# Nanobody mutations against Peptidase P60

The target was Peptidase P60 from Bacillales, and the sequence used may be one domain of the protein. Its site was made mostly of loops, with a few strand residues, and offered both aromatic and polar side chains.

Target sequence: MKKQLMIAFVCLLSMVFFTTKSQAASTYNPYSKKKQVTVIAKKYTGVPYRFGGTSTKGFDCSGYVGYVYNKVGKKLPRTASSMYTVSSIVKKPVPGDLVFFKNTYKKGISHVGIFMGNNSFISATSSKGVALVSLSNSYWKPKFAGSGSVIK

Starting nanobody (VHH, 122 residues): QVQLVESGGGLVQPGGSLRLSCAASGFISGYFMTGWYRQAPGKQRELVARFRAAGSPTYADSVKGRFTISGDNAKNTVYLQMNSLKPEDTAVYYCNAQLPPDGFLPRPRSYWGQGTQVTVSS

Backbone model:
């Protein structure tokens, strides 16, 4: 009696583990991956700005975006301008797409964030670290340089 | 909160050398828009050396060839190497960092350290 009960418990644990793994592996969808990007992006709200930063100890704008996309298995180039170059430009971004800005600290493409919907993006900012910002913000609006997708 | 802490000042003979350090904390990190200023008794604060967003650092004419600004992003620290020191270099040296606008900060904001005294005398 005790040995059969032990076998039944082991089988139940095995089924739970297999079910969990199978469910996670079957959900590839470009829309679903962009939604994962937005969930991950919010997780790092408040992480300080760090010039050259690529980790949770501090991010610059492209370091943050690259870190978030790496979490969904997409490796991006290091700079905002190179991310712009490899993006498929889109007129109307969906949440998870990239948004680009020009003429901030340098001429040309100089800042990148992740579109979050509702006319907003999240990026590494100098005064608040990783933060949500309106695309209608008076500093950002005149600097907007386009949106792009880096997921097929 | 941004904080800047200078160190490395002291008394040195003419011709000597000192290395100043500026350690930053808070939402400012790296070399971006960081520099050194000095103020001698009875004089206005003047630029000594500062990083620019692009290109080589800027130096005051009186220190070119003698002073070098550098940085260590990993330590969030900016340095001023001061060689061939002269009595006229005697001053309080201040670290300055500027935060660029970012949608929450409509104008650049300056942060200053408390200063470190450099005295050059025989």
């Amino acid at each position: 009696m005790k040995k059969q009960l032990m076998i039944a418990f082991v089988c139940l644990l095995s089924m739970v583990f297999f079910t969990t793994k199978s469910q996670a592996a079957s959900t590839y969808n470009p829309y679903s991956k962009k939604k994962q990007v937005t969930v991950i992006a919010k997780k790092y709200t408040g992480v300080p700005y760090r010039f050259g930063g690529t980790s949770t100890k501090g991010f610059d704008c492209s370091g943050y975006v690259g870190y978030v996309y790496n979490k969904v298995g997409k490796k991006l180039p290091r700079t905002a301008s190179s991310m712009y170059t490899v993006s498929s430009i889109v007129k109307k971004p969906v949440p998870g797409d990239l948004v680009f800005f020009k003429n901030t600290y340098k001429k040309g493409i100089s800042h990148v964030g992740i579109f979050m919907g509702n006319n907003s993006f999240i990026s590494a900012t100098s005064s608040k670290g990783v933060a949500l910002v309106s695309l209608s913000n008076s500093y950002w609006k005149p600097k907007f340089a386009g949106s792009g997708s880096v997921i097929k | 909160q941004v904080q800047l802490v200078e160190s490395g000042g002291g008394l040195v003979q003419p011709g000597g050398s000192l290395r100043l350090s500026c350690a930053a904390s808070g939402f400012i990190s790296g070399y971006f828009m960081t520099g050194w200023y000095r103020q001698a008794p009875g004089k206005q604060r003047e630029l000594v050396a500062r990083f620019r967003a692009a290109g080589s650092p800027t130096y005051a004419d009186s220190v070119k060839g003698r002073f070098t600004i550098s940085g260590d992003n990993a330590k969030n620290t900016v340095y001023l190497q001061m060689n061939s020191l002269k009595p006229e270099d005697t001053a309080v040296y201040y670290c300055n960092a500027q935060l660029p606008p970012d949608g929450f900060l409509p104008r650049p904001r300056s942060y200053w350290g408390q200063g470190t005294q450099v005295t050059v005398s025989s």

Numbering runs sequentially along each chain and follows no antibody scheme. No affinity was measured, and all structures and outcomes here are predictions. Each round mutated the parent, meaning the best design up to that point.

## Round 1: F104Y

Binder Phe104, in CDR3, rested against target Thr125, Lys128, Ala131 and Val133. Introduced into the binder, F104Y compromised the predicted affinity, and the starting design remained the parent. The variant could not be placed reliably on the target. The added hydroxyl may have been awkward beside the nonpolar Ala131 and Val133.

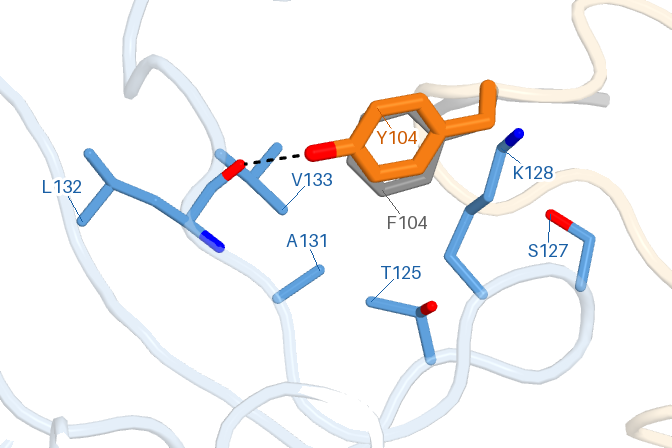
F104Y near target Thr125, Lys128, Ala131 and Val133, with the old side chain gray, the new one orange and target residues blue. Only one of the repeated predictions is pictured each time, with dashes for its possible hydrogen bonds; the text follows the consensus of the predictions, so the two can differ.

## Round 2: Y31K

Binder Tyr31, in CDR1, had no lasting contact with the target. Due to Y31K, the modelled interaction was reinforced, and this variant became the parent.

The pose shifted, with Lys31 lying against target Tyr49 and hydrogen bonding to the backbone of target Ser126. Binder Gly30 gained a backbone-to-backbone hydrogen bond with target Phe51, and binder Met33 replaced its neighbour Phe32 against target Phe51 and Tyr105. Lysine probably suited the spot because its long chain can lie along a ring while its amine reaches a carbonyl.

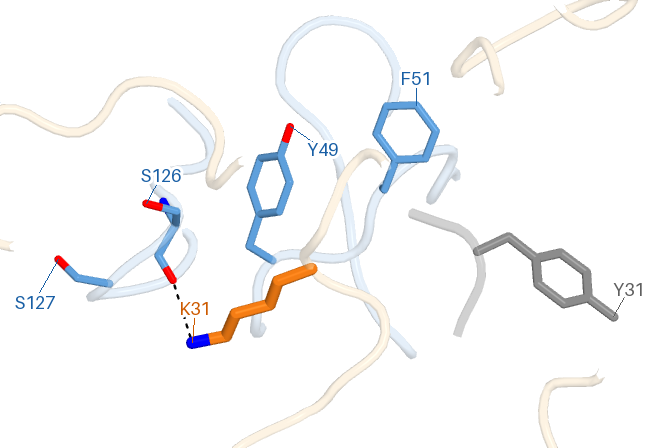
Y31K near target Tyr49, Phe51 and Ser126, with the old binder laid onto the new pose.

## Round 3: F104Y

In the Lys31 parent, binder Phe104 still touched target Thr125, Lys128, Ala131 and Val133. Predicted binding strength for the F104Y variant seemed lower than for the parent, which was kept. Tyr104 lost the contact with Ala131 and held the others, suggesting that the more polar ring sat less snugly on this patch.

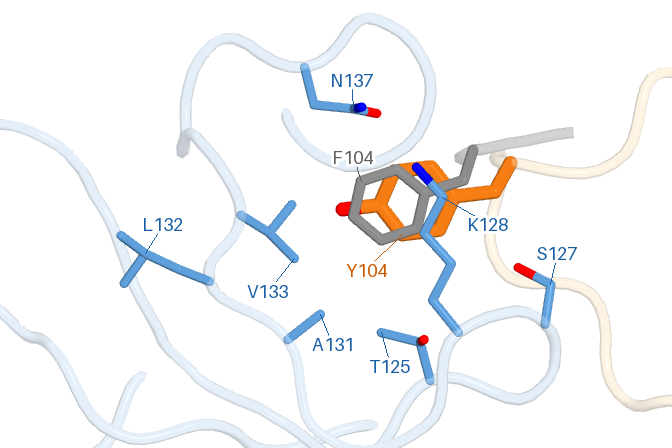
F104Y beside target Thr125, Lys128, Ala131, Val133 and Asn137.

## Round 4: F104Y and P108V

Binder Phe104 lay on the same patch, while Pro108, also in CDR3, made no consistent target contact. Per the model, F104Y with P108V probably boosted affinity for the target, and both were carried forward.

Tyr104 packed only against target Lys128, and Val108 found no steady partner. Elsewhere, binder Lys31 gained a backbone-to-backbone hydrogen bond with target Phe51, and binder Leu99 met target Tyr49. Since F104Y alone had set this parent back, P108V appeared to make the difference, perhaps by freeing CDR3 from a rigid proline. It was not tried alone.

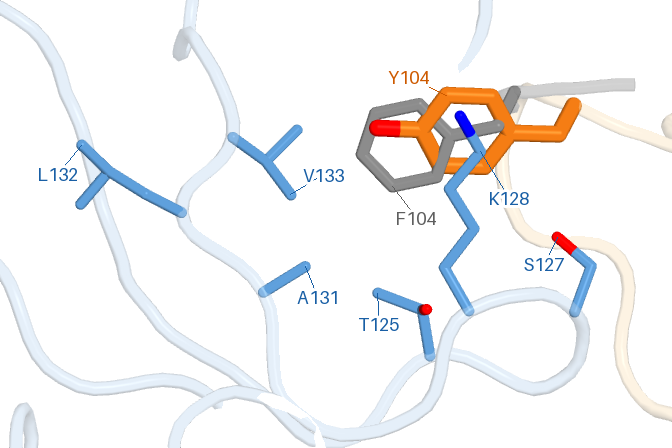
F104Y beside target Thr125, Ser127, Lys128 and Val133.

## Round 5: A54L

Binder Ala54, in CDR2, sat against target Arg78. In the prediction, A54L rendered the binder far less sticky toward the target, and it was dropped. No dependable pose emerged. A plausible reading is that the space beside Arg78 admitted a methyl group but not a branched leucine.

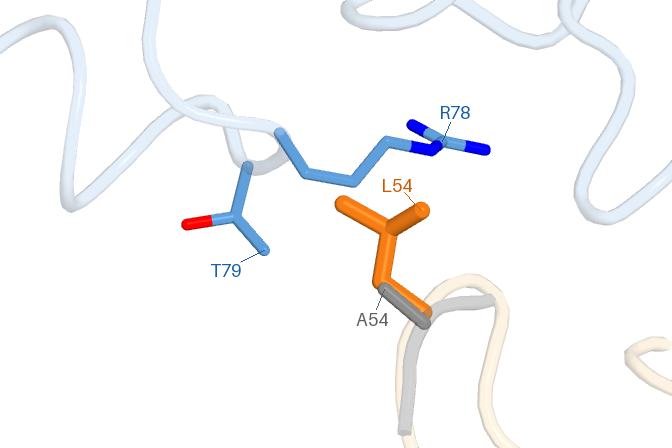
A54L near target Arg78 and Thr79, with the variant laid onto the parent's pose.

## Round 6: M33Y and R109D

Binder Met33, in CDR1, leaned on target Phe51, whereas Arg109, in CDR3, had no stable contact. Introduced together, M33Y and R109D severely compromised the predicted affinity, and neither was kept. The binding geometry was uncertain. A rigid ring may have fitted Phe51 less well than flexible methionine, or the charge reversal may have disturbed CDR3, but the two effects could not be separated.

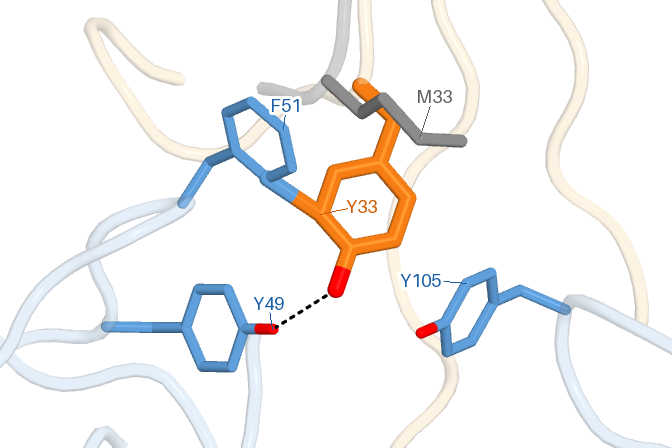
M33Y beside target Tyr49, Phe51 and Tyr105.

## Round 7: F51I

The binder's own Phe51, in CDR2, only grazed the target's Phe51. Due to F51I, the computed interaction was badly undermined, so the parent stayed. The variant had no trustworthy pose, and so faint a contact did not explain so large a loss. The ring may have supported the binder's own loops.

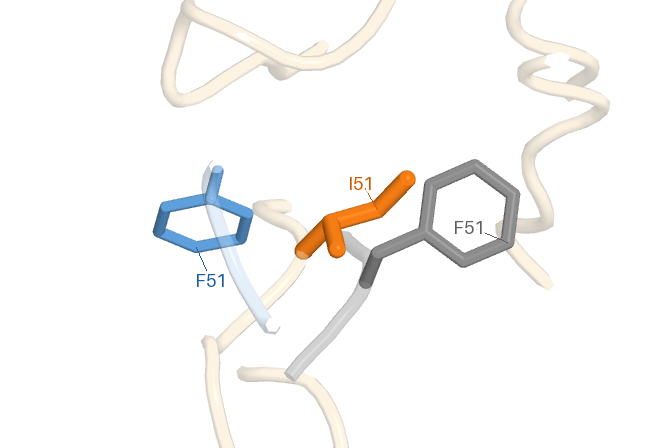
Binder F51I beside target Phe51.

## Round 8: G103L and Y104Q

In CDR3, binder Gly103 brushed target Asn137, Tyr139 and Trp140, and Tyr104 lay against target Lys128. Predicted binding strength for the G103L and Y104Q variant seemed far lower than for the parent, and both were discarded. Its position on the target was unresolved. Leucine might have crowded a turn that needed glycine, and glutamine removed a broad packing surface. Either could have been responsible.

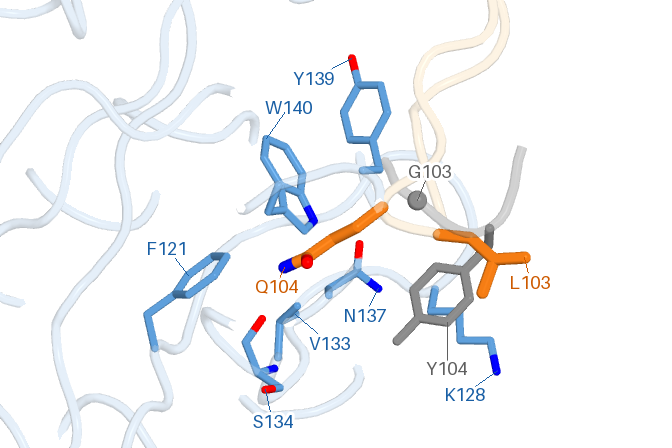
G103L and Y104Q near target Lys128, Asn137, Tyr139 and Trp140, with the variant laid onto the parent's pose.

## Round 9: K31Y and A53S

Binder Lys31 touched target Tyr49 and hydrogen bonded to the backbones of target Phe51 and Ser126. Binder Ala53, in CDR2, rested on target Phe51. Per the model, K31Y with A53S probably lowered affinity sharply, and the parent was retained. No convincing complex formed. Restoring tyrosine likely undid the benefit seen in round 2, although a polar serine beside the target's ring may have added to the cost.

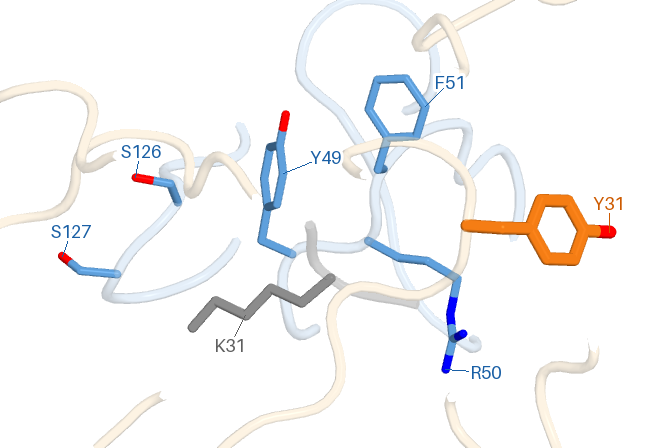
K31Y near target Tyr49, Phe51 and Ser126, with the variant laid onto the parent's pose.

## Round 10: F51W and R109F

Binder Phe51 made only glancing contact with target Phe51, and binder Arg109 had no regular partner. As modelled, F51W and R109F rendered the binder much less sticky toward the target, and neither went forward. The pose was undetermined. Taken with F51I, this suggested that binder position 51 needed phenylalanine's particular shape, though R109F could also have caused the loss.

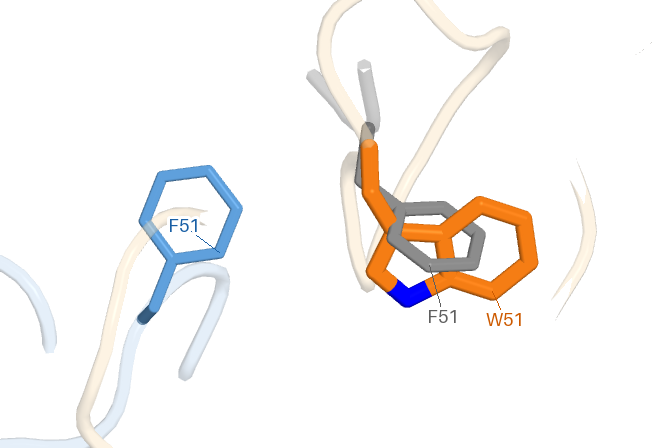
Binder F51W beside target Phe51.

## Round 11: Y104M

Binder Tyr104 packed against target Lys128. Introduced into the binder, Y104M gave a predicted affinity that was heavily compromised, so tyrosine stayed. No reliable contacts could be read. A flat aromatic ring, which both phenylalanine and tyrosine supply, probably mattered here more than nonpolar character alone.

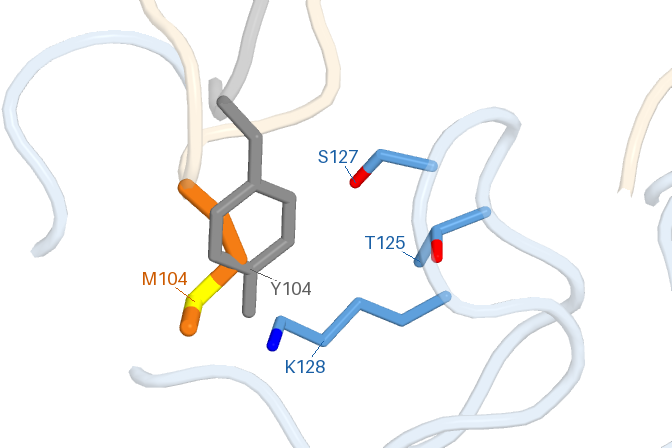
Y104M beside target Thr125, Ser127 and Lys128.

## Round 12: R52L

Binder Arg52, in CDR2, scarcely reached target Phe51. Due to R52L, the predicted interaction was strongly undermined, and the mutation was set aside. The variant found no clear placement, and the parent's contacts did not account for the result. Arginine may have helped to hold CDR2 in shape.

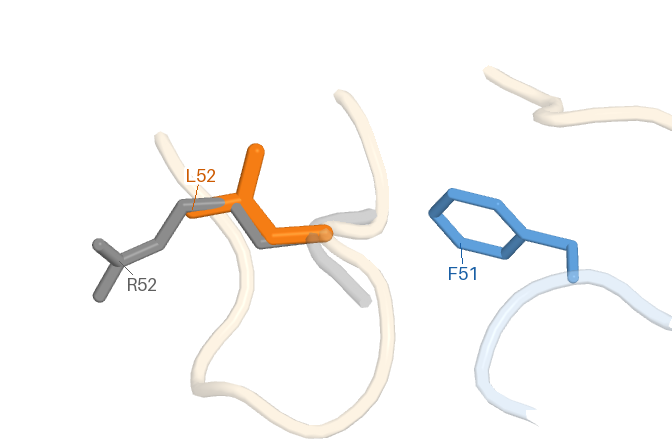
R52L near target Phe51, with the variant laid onto the parent's pose.

## Round 13: L105Y

Binder Leu105, in CDR3, lay against target Ser127. Computed binding strength for the L105Y variant seemed higher than for the parent, which it replaced.

The new tyrosine itself only skimmed Ser127. However, binder Tyr104 gained packing against target Thr125 and Ser127, and binder Arg109 formed a hydrogen bond to Ser127, while binder Lys31 lost its bond to the backbone of target Ser126. The benefit was therefore probably indirect, with the larger ring settling its CDR3 neighbours around the target's serines.

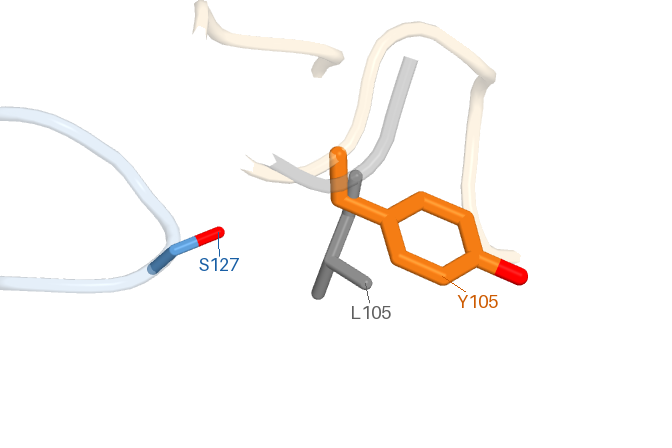
L105Y beside target Ser127.

## Round 14: A54W and P101V

Binder Ala54 touched target Arg78, and Pro101, in CDR3, nestled among target Thr104, Tyr105 and Tyr139. Per the model, A54W with P101V probably lowered affinity by a wide margin, and the parent stood. No credible pose was found. Bulk at position 54 had already fared poorly with leucine, and valine may have lost proline's close fit against aromatic rings. Their shares of the loss were unknown.

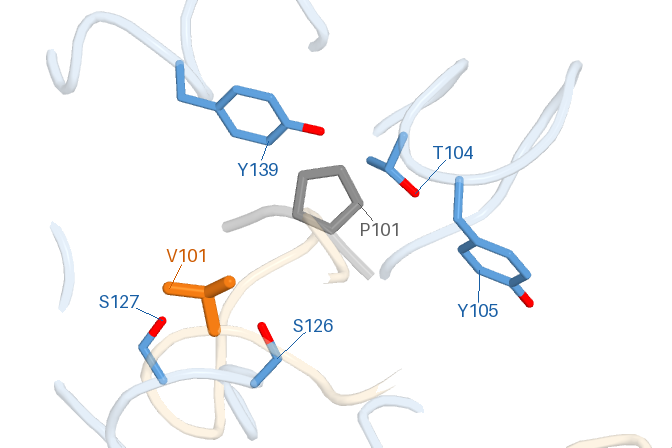
P101V near target Thr104, Tyr105 and Tyr139, with the variant laid onto the parent's pose.

## Round 15: I28K

Binder Ile28, in CDR1, made no persistent contact with the target. In the prediction, I28K left the binder about as sticky toward the target as before, and it was not adopted. Lys28 likewise found no lasting partner, which probably explained why a change from nonpolar to charged mattered so little.

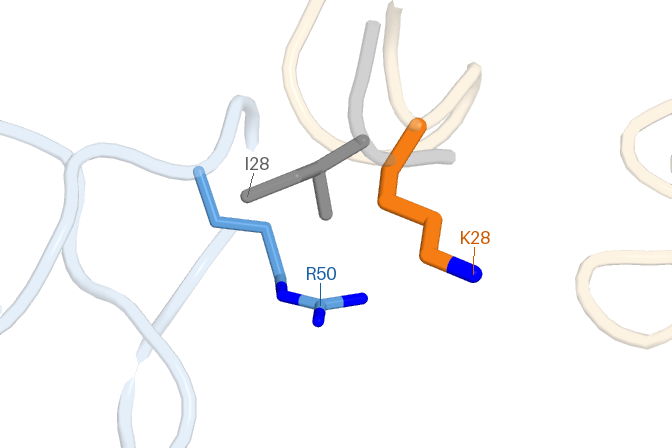
I28K near target Arg50.

## Round 16: L99F and Y105W

In CDR3, binder Leu99 bridged target Tyr49 and Ser126, and binder Tyr105 lightly touched target Ser127. Introduced together, L99F and Y105W greatly compromised the expected affinity, and neither was kept. The variant's pose was too uncertain to interpret. Both mutations added bulk near the target's serines, so crowding by either was possible.

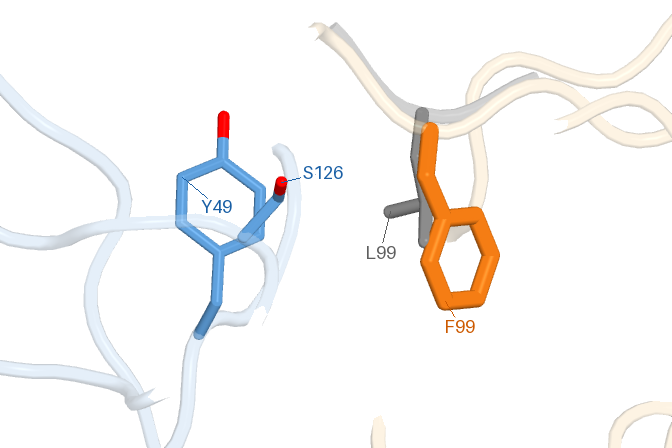
L99F beside target Tyr49 and Ser126.

## The final design

The best design was the round 13 variant, which carried Y31K, F104Y, L105Y and P108V. Its predicted binding was far better than that of the starting nanobody, and its interface was modelled with confidence.

Final sequence: QVQLVESGGGLVQPGGSLRLSCAASGFISGKFMTGWYRQAPGKQRELVARFRAAGSPTYADSVKGRFTISGDNAKNTVYLQMNSLKPEDTAVYYCNAQLPPDGYYPRVRSYWGQGTQVTVSS

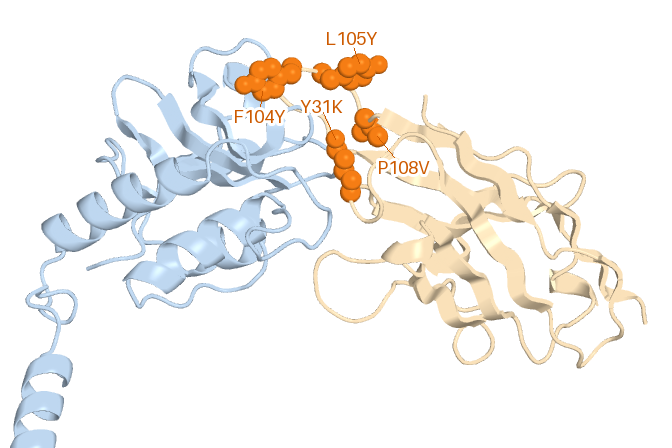
The whole final complex, with the target pale blue, the binder pale orange and side chains that differ from the start as orange spheres.

## What the target wants from a binder

The predictions favored a CDR3 fitted around target Thr125 to Lys128. In the final design, binder Asp102 hydrogen bonded to the side chains and backbones of target Ser126 and Ser127, binder Arg109 bonded to both serines, and the backbone of binder Pro100 bonded to Ser126. Asp102 and Pro100 were never mutated, so their importance was inferred from contacts alone. Binder position 104 favored an aromatic ring, with tyrosine coming out ahead only alongside Val108, and position 105 favored tyrosine over leucine.

The target's aromatic rings were mostly met by aliphatic side chains. Binder Lys31 and Leu99 lay on target Tyr49, and binder Met33 and Ala53 on target Phe51, whose backbone paired with those of binder Gly30 and Lys31. Binder Pro100, Pro101, Pro106 and Val108 together covered target Tyr105 and Tyr139.

The predictions argued against enlarging binder Ala54, removing the ring at position 104, or replacing binder Phe51 and Arg52 merely because their contacts looked slight. Tyrosine at position 31 was less favorable than lysine. Tyrosine at 33, phenylalanine at 99, valine at 101, leucine at 103 and tryptophan at 105 also warranted caution, although each was tried only with a second mutation.